# Side-chain substitutions in a minibinder against a bacterial HotDog ACOT-type domain

The target is a bacterial HotDog ACOT-type domain-containing protein: MQFFSRKWVKPEDLNANKTLFGGRLLGWIDEEAAIYAMCQLKDKKVVTKFMSEINFVSAATYGDVIEIGLKTLAFGRTSVTMQCEVRNKDTKQKILTVDKIVFVLLDEDGKPKPHGITMPE

The starting design is a minibinder of 67 residues: RVIDARYLSFSELRAEARKGERRVFKHGDDKVLASERIKDDNGNPRYKFTLYRKDNLPGEFAKLLRQ

Predicted starting complex, target first:
Amino acid sequence: MQFFSRKWVKPEDLNANKTLFGGRLLGWIDEEAAIYAMCQLKDKKVVTKFMSEINFVSAATYGDVIEIGLKTLAFGRTSVTMQCEVRNKDTKQKILTVDKIVFVLLDEDGKPKPHGITMPE
Amino acid sequence: RVIDARYLSFSELRAEARKGERRVFKHGDDKVLASERIKDDNGNPRYKFTLYRKDNLPGEFAKLLRQ
Repeated sequence: MQFFSRKWVKPEDLNANKTLFGGRLLGWIDEEAAIYAMCQLKDKKVVTKFMSEINFVSAATYGDVIEIGLKTLAFGRTSVTMQCEVRNKDTKQKILTVDKIVFVLLDEDGKPKPHGITMPE
Repeated sequence: RVIDARYLSFSELRAEARKGERRVFKHGDDKVLASERIKDDNGNPRYKFTLYRKDNLPGEFAKLLRQ
């Protein structure tokens, strides 16, 4: 698992009870996973297929610094599957995990395209 | 009408998921967060969350977006 990204949880990221919007965190994960998929597939034309299961482990709050970690699980013919863990940078406490995130490589017509990659970098 | 999951905490998402066997929440313009009631290892209900690209949304969830 490599932790590529740090996010400082700011007041605008919090609900009224001072906890991080979980759905906002999913958006950050999707962006980081897209970049990871681009690097693994050596192509920018990637789209999310799905992420599942999303496991809500613990809350993040004001002033926390969180890390988003990703790990390749498998390559399909046109896809890459990865696993995600989000943790507090300081305490290493898990905040959220995603069992599988799948990205698909597309051609210029928006159709799935074979990539030929079988080994993560 | 359709709640945007980007502005819900984990506890709020769980509370919304508990309102039905299957629920859908938009996530921006191009994604949908779906919840589905299933059973844990002890037979108790729990809620499975999946984020889909909207054009990859299974039919049972796509139907709920139109309501």

At the site, the binder's third strand pairs with the target strand around Lys49 to Ile54. The binder's first helix covers target Phe56, its N-terminal loop runs past target Gly22 to Arg24, and its first two strands face the target helix bearing Leu26 and Asp30.

Nothing here is measured; all structures and outcomes are computed. Each variant is made from and compared with the parent sequence, the best design up to that point, and its substitutions are carried forward only if it improves on that parent.

## Tyr52→Phe/Asn56→Ser

The Tyr52→Phe/Asn56→Ser variant is predicted to bind about as well as the parent sequence. Binder Phe52 rests against target Phe50 as tyrosine does, suggesting that the hydroxyl is dispensable. In the following loop, the shorter Ser56 loses asparagine's hydrogen bond to the backbone of target Lys49, at no evident net cost.

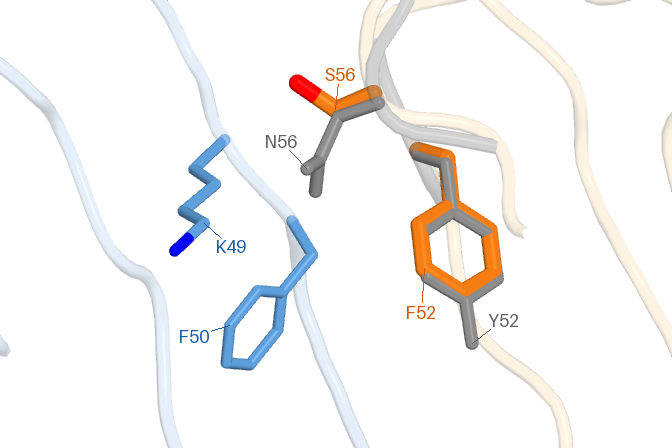
Tyr52→Phe/Asn56→Ser beside target Lys49 and Phe50, with old side chains in gray, new ones in orange and target residues in blue. These views use one predicted model apiece and draw its polar contacts as dashes; the description keeps to bonds found in a majority of the models.

## Lys31→Arg/Leu51→Trp

For Lys31→Arg/Leu51→Trp, the predicted effect on binding is unfavorable. Binder Arg31 keeps the salt bridge to target Asp30 but leaves Thr48. Binder Trp51 retains leucine's contacts with target Met51 and also reaches Leu26, Asp30 and Thr48, while the binder's N-terminal loop loses backbone hydrogen bonds. The bulky indole may displace the binder, although neither substitution is tested alone.

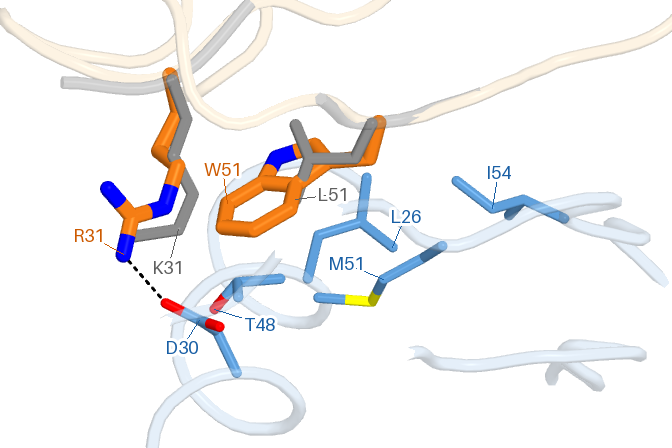
Lys31→Arg/Leu51→Trp with target Leu26, Asp30, Thr48 and Met51.

## Ala5→Gln

If Ala5→Gln is built into the binder, the target is expected to find it a looser partner. Either residue only grazes the target near Gly23, but with glutamine, binder Arg6, Leu8 and His27 lose hydrogen bonds to the target backbone at Gly23 and Arg24. The longer side chain probably keeps this loop from settling closely.

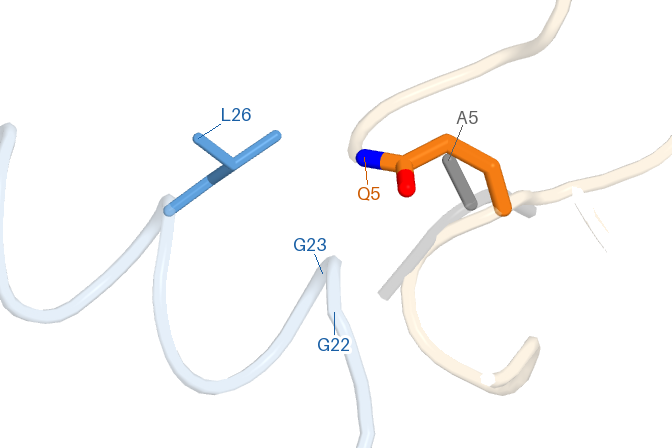
Ala5→Gln near target Gly22, Gly23 and Leu26.

## Phe10→Met

With Phe10→Met, predicted binding holds steady. From the binder's first helix, phenylalanine meets target Gly22, Phe56, Ser58, Ile95 and Leu96. Methionine, flexible and nonpolar, keeps the hydrophobic partners among these, which may be why it serves equally well.

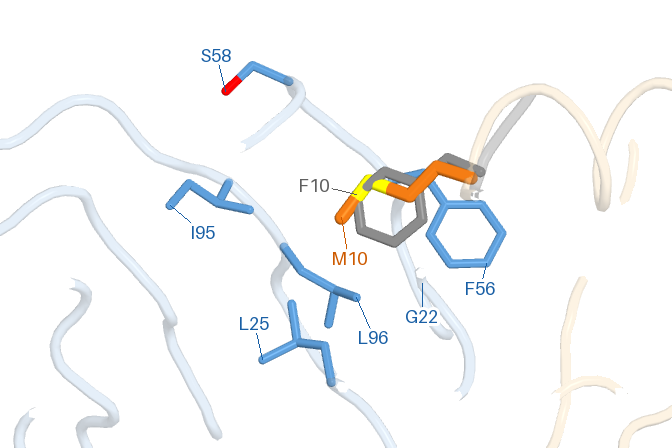
Phe10→Met among target Gly22, Phe56, Ile95 and Leu96.

## Phe10→Met/Ser11→Ala

Against the parent sequence, Phe10→Met/Ser11→Ala is predicted to leave binding essentially unchanged. Methionine again lies against target Phe56, Ile95 and Leu96. Binder position 11 has no lasting contact with the target as either serine or alanine, and alanine's greater helix propensity brings no visible benefit.

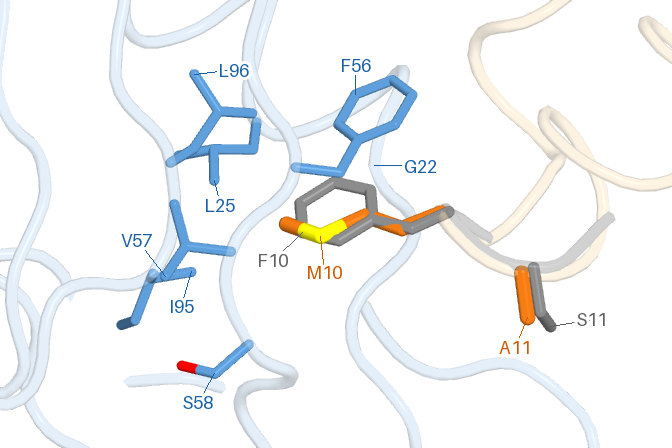
Phe10→Met/Ser11→Ala with target Phe56, Val57, Ile95 and Leu96.

## Phe10→Lys/Phe49→Lys

On this prediction, Phe10→Lys/Phe49→Lys would make binding weaker. Binder Lys10 gains a hydrogen bond to the backbone of target Val57 but gives up Gly22, Ser58, Ile95 and Leu96. Binder Lys49 preserves the strand pairing with target Ile54. Both lysines lie against target Phe56, so charge beside a nonpolar surface is a plausible cost, though their separate shares are unknown.

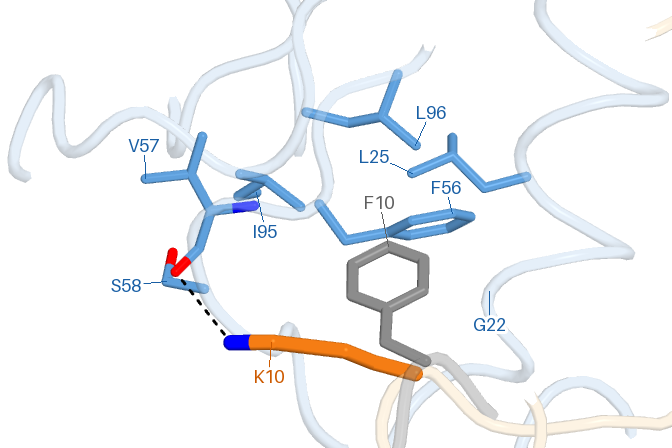
Phe10→Lys with target Phe56, Val57, Ile95 and Leu96.

## Phe10→Thr

The Phe10→Thr variant is modelled as binding about as well as its parent. Of the ring's target partners, the small threonine retains only Phe56. The broad reach of phenylalanine therefore seems to contribute less than its appearance suggests.

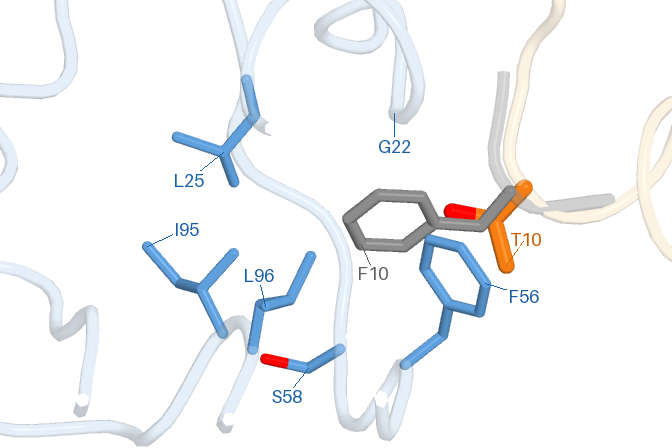
Phe10→Thr with target Gly22, Phe56, Ile95 and Leu96.

## Phe10→Asn/Leu33→Tyr

For Phe10→Asn/Leu33→Tyr, the computed verdict is unfavorable. Binder Asn10 stays against target Phe56 and trades the ring's other contacts for a hydrogen bond to the Gly22 backbone. On the binder's second strand, Tyr33 meets target Leu26 as leucine does, but binder His27 loses touch with that residue. Either the polar amide or the larger ring could be responsible.

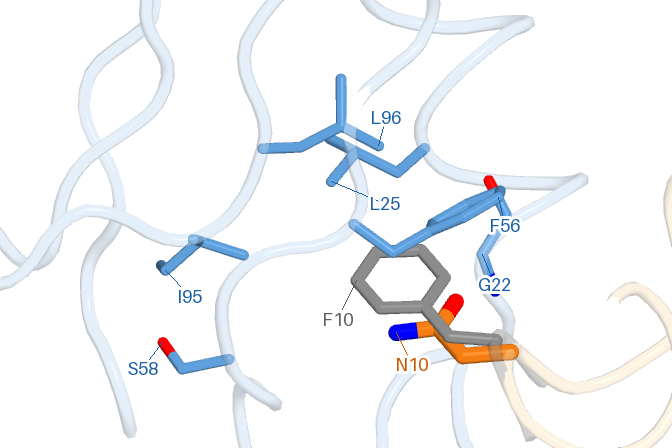
Phe10→Asn with target Gly22, Leu25 and Phe56.

## Ser9→Val/Leu13→Ile

With Ser9→Val/Leu13→Ile, the target is predicted to find the binder a tighter partner, and this variant becomes the parent sequence. Binder Ser9 offers a hydrogen bond to target Asn15, whereas valine nestles against Asn15, Thr19 and Phe21. Binder Ile13 keeps leucine's contact with target Phe56, and binder Ala5 gains a backbone hydrogen bond to target Gly23. Nonpolar packing may seat the loop better than a hydrogen bond that competes with water, but the gain belongs to the pair.

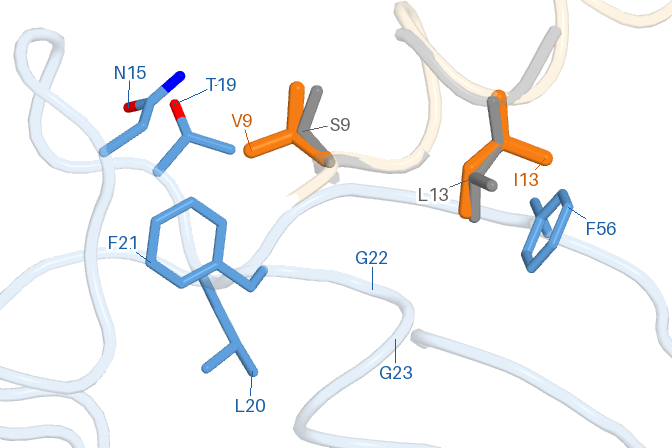
Ser9→Val/Leu13→Ile with target Asn15, Thr19, Phe21 and Phe56.

## Phe10→Met alongside Val9 and Ile13

With Phe10→Met in this parent, computed binding is steady. Phenylalanine here touches target Gly22, Phe56 and Leu96, while methionine touches Phe56, Ile95 and Leu96. Binder Arg14 no longer leans on target Phe56, but the two hydrophobic arrangements appear equivalent.

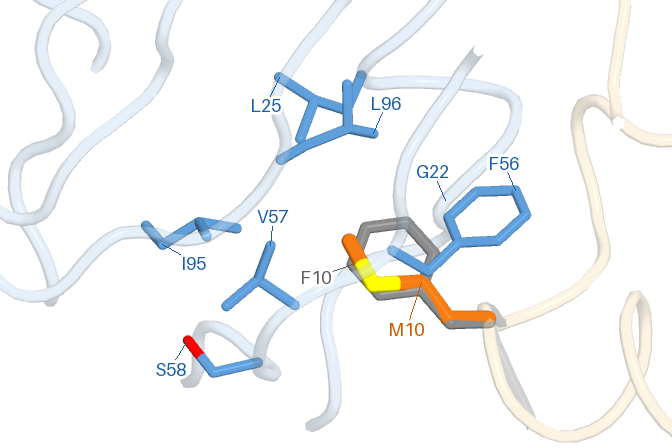
Phe10→Met beside target Gly22, Phe56, Ile95 and Leu96.

## Arg53→Lys/Asn56→Tyr

Relative to the parent sequence, Arg53→Lys/Asn56→Tyr is predicted to give a far poorer binder. In the parent, Arg53 lies along target Val47 and Thr48 and hydrogen-bonds to the Thr48 backbone, while binder Asn56 bonds to the backbone of target Lys49. The variant cannot be placed reliably on the target, so its contacts are unknown. Lysine keeps the charge but lacks the flat, hydrogen-bonding guanidinium group, which may matter; the tyrosine could also contribute.

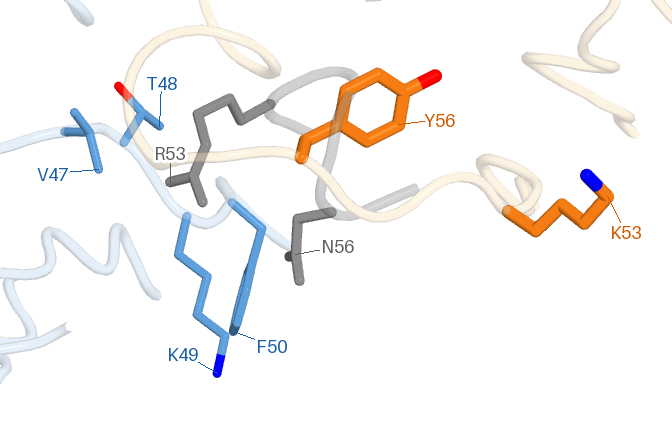
Arg53→Lys/Asn56→Tyr superimposed on the parent's pose, with target Val47, Thr48, Lys49 and Phe50.

## Phe10→Gln/Ile13→Leu

As modelled, Phe10→Gln/Ile13→Leu would make little difference to binding. Binder Gln10 keeps target Phe56, leaves Gly22 and Leu96, and hydrogen-bonds to the Ser58 backbone. Binder Leu13 covers target Phe56 as isoleucine does. That leucine can return hints that Val9 matters more in the earlier gain, although glutamine clouds the comparison.

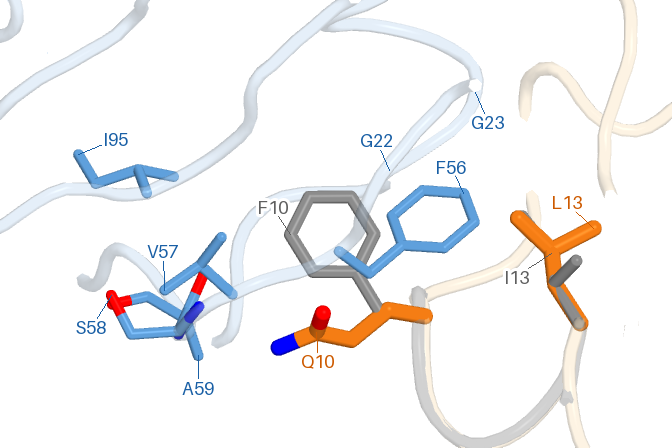
Phe10→Gln/Ile13→Leu with target Gly22, Phe56 and Ser58.

## Arg53→Phe

The Arg53→Phe variant is predicted to bind far worse, and no trustworthy bound arrangement emerges for it. A phenyl ring has neither arginine's charge nor a donor to offer the backbone of target Thr48. This single substitution suggests that the arginine anchors the end of the binder's third strand.

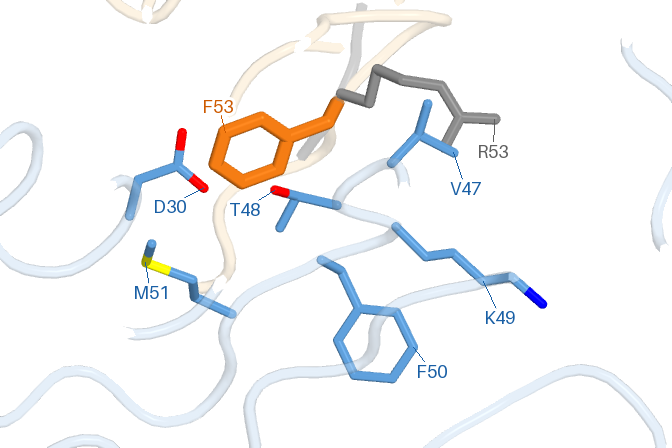
Arg53→Phe with target Asp30, Val47, Thr48 and Lys49.

## Tyr7→Asn/Glu60→Pro

For Tyr7→Asn/Glu60→Pro, the predicted verdict is favorable, and both substitutions pass into the parent sequence. Binder Tyr7 only brushes target Phe21, and asparagine is similarly peripheral to Phe21 and Arg24. Position 60, in the binder's second helix, makes no persistent target contact before or after. The contacts do not explain this gain.

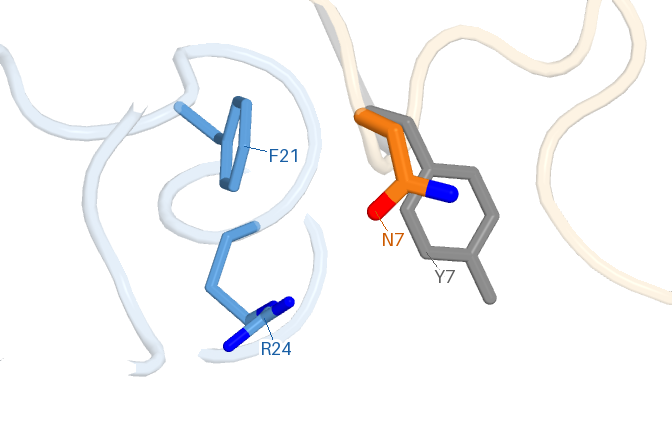
Tyr7→Asn near target Phe21 and Arg24.

## His27→Asn

If His27→Asn is introduced, the binder is expected to be a tighter partner, and the substitution is carried forward. On the binder's first strand, asparagine keeps histidine's hydrogen bond to the backbone of target Gly23 while releasing Leu26. Binder Arg6 gains contact with target Arg24, although binder Leu8 and Arg53 lose backbone bonds to target Gly23 and Lys49, respectively. A compact amide may fit better beside glycine, but these mixed changes leave the cause uncertain.

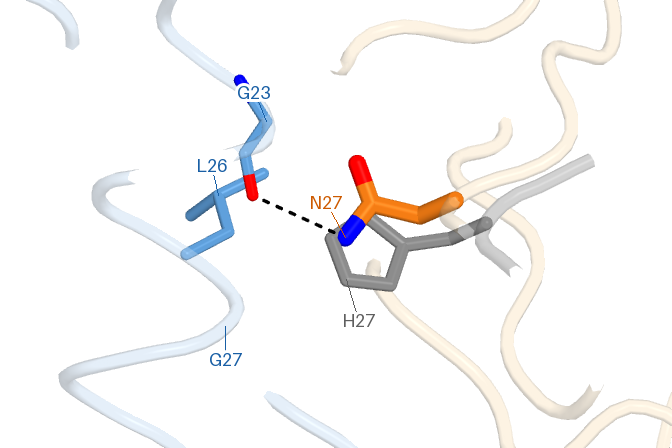
His27→Asn with target Gly23, Leu26 and Gly27.

## Ala5→Gln/Tyr52→Val

With Ala5→Gln/Tyr52→Val, predicted binding worsens greatly. Binder Gln5 still hydrogen-bonds to target Gly23, but no longer backbone to backbone, and binder Arg6 and Asn27 lose interactions in the same region. Binder Val52 scarcely reaches target Phe50, on which tyrosine rests. Glutamine alone is unfavorable in the starting design, and losing the aromatic contact probably compounds the harm.

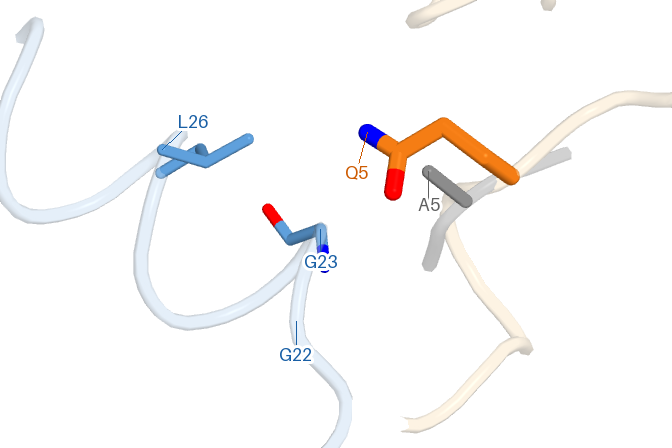
Ala5→Gln beside target Gly22, Gly23 and Leu26.

## Phe10→Ala/Arg14→Tyr

Compared with the parent sequence, Phe10→Ala/Arg14→Tyr is predicted to leave binding about the same. Of the wide target patch under binder Phe10, alanine keeps only Phe56. Binder Tyr14 lies against that same residue, replacing arginine's hydrogen bond to its backbone. The new ring may offset the lost one, or position 10 may simply need little bulk.

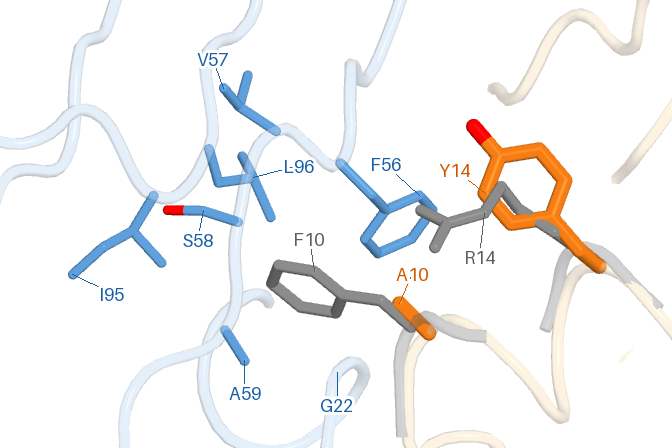
Phe10→Ala/Arg14→Tyr with target Phe56, Val57, Ser58 and Ile95.

## Leu33→Tyr

On this prediction, Leu33→Tyr would weaken binding. Tyrosine keeps leucine's contact with target Leu26 and adds Ile54, yet binder Phe10 shifts from target Ser58 and Ile95 toward Leu26, and binder Arg6 parts from target Arg24. The ring seems too large to fit without disturbing other contacts, which may also account for the Phe10→Asn/Leu33→Tyr result.

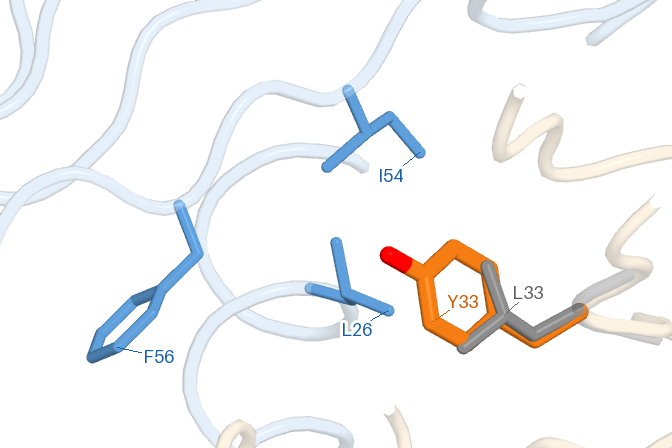
Leu33→Tyr with target Leu26, Ile54 and Phe56.

## Asn27→Ser/Arg53→Phe

The Asn27→Ser/Arg53→Phe variant is computed to bind far worse. The replaced residues hydrogen-bond to the target backbone at Gly23 and Thr48, respectively, and the variant's position is too uncertain to assign new contacts. Arg53→Phe alone produces a large loss in an earlier parent, so little can be inferred about serine.

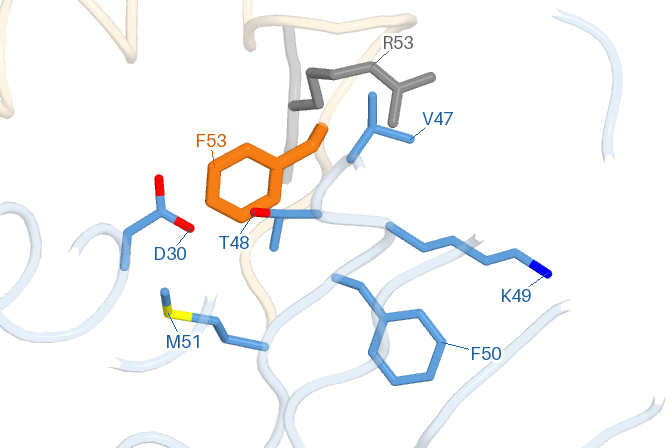
Arg53→Phe near target Val47, Thr48, Lys49 and Phe50.

## The resulting design

The best design carries Tyr7→Asn/Ser9→Val/Leu13→Ile/His27→Asn/Glu60→Pro. It is predicted to bind far better than the starting design, and its interface is modelled with confidence.

Its sequence is: RVIDARNLVFSEIRAEARKGERRVFKNGDDKVLASERIKDDNGNPRYKFTLYRKDNLPGPFAKLLRQ

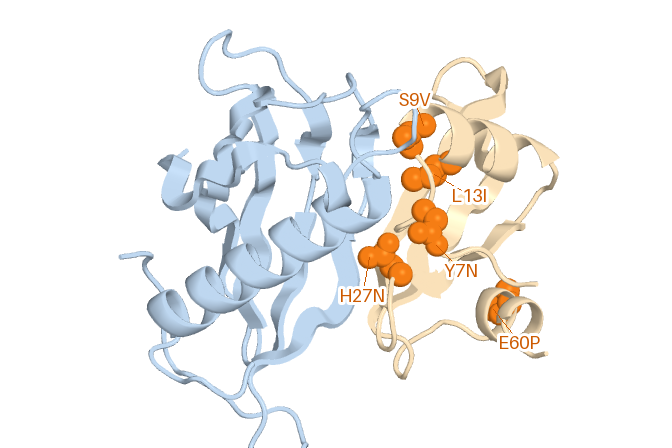
The final complex, with the target in pale blue, the binder in pale orange and side chains that differ from the start as orange spheres.

## What this target asks of a binder

The predictions favor a binder strand paired with the target backbone at Met51 and Ile54. Along this strand they favor arginine at position 53, beside target Val47 and Thr48, and an aromatic ring at 52, against target Phe50. Binder Phe49 and Leu51 are best retained, although each is changed only in a double substitution. Salt bridges from binder Lys31 and Arg46 to target Asp30 and Glu53 persist, but their value is untested.

Around target Gly23, the predictions favor compact binder residues: alanine at 5, asparagine at 27 and, on the neighboring target loop, a nonpolar valine at 9. Binder Val9 is supported jointly with Ile13, as Asn7 is with Pro60. Target Phe56 accepts either leucine or isoleucine at binder position 13. Position 10 is permissive despite its broad contact, tolerating methionine or threonine alone and glutamine or alanine in combination.

The predictions argue most strongly against replacing binder Arg53. They also disfavor glutamine at 5, tyrosine at 33, lysines at 10 and 49 together and, less certainly, tryptophan at 51 and valine at 52. At this site, a larger side chain that adds local contact often disturbs the binder's N-terminal loop and lowers predicted affinity.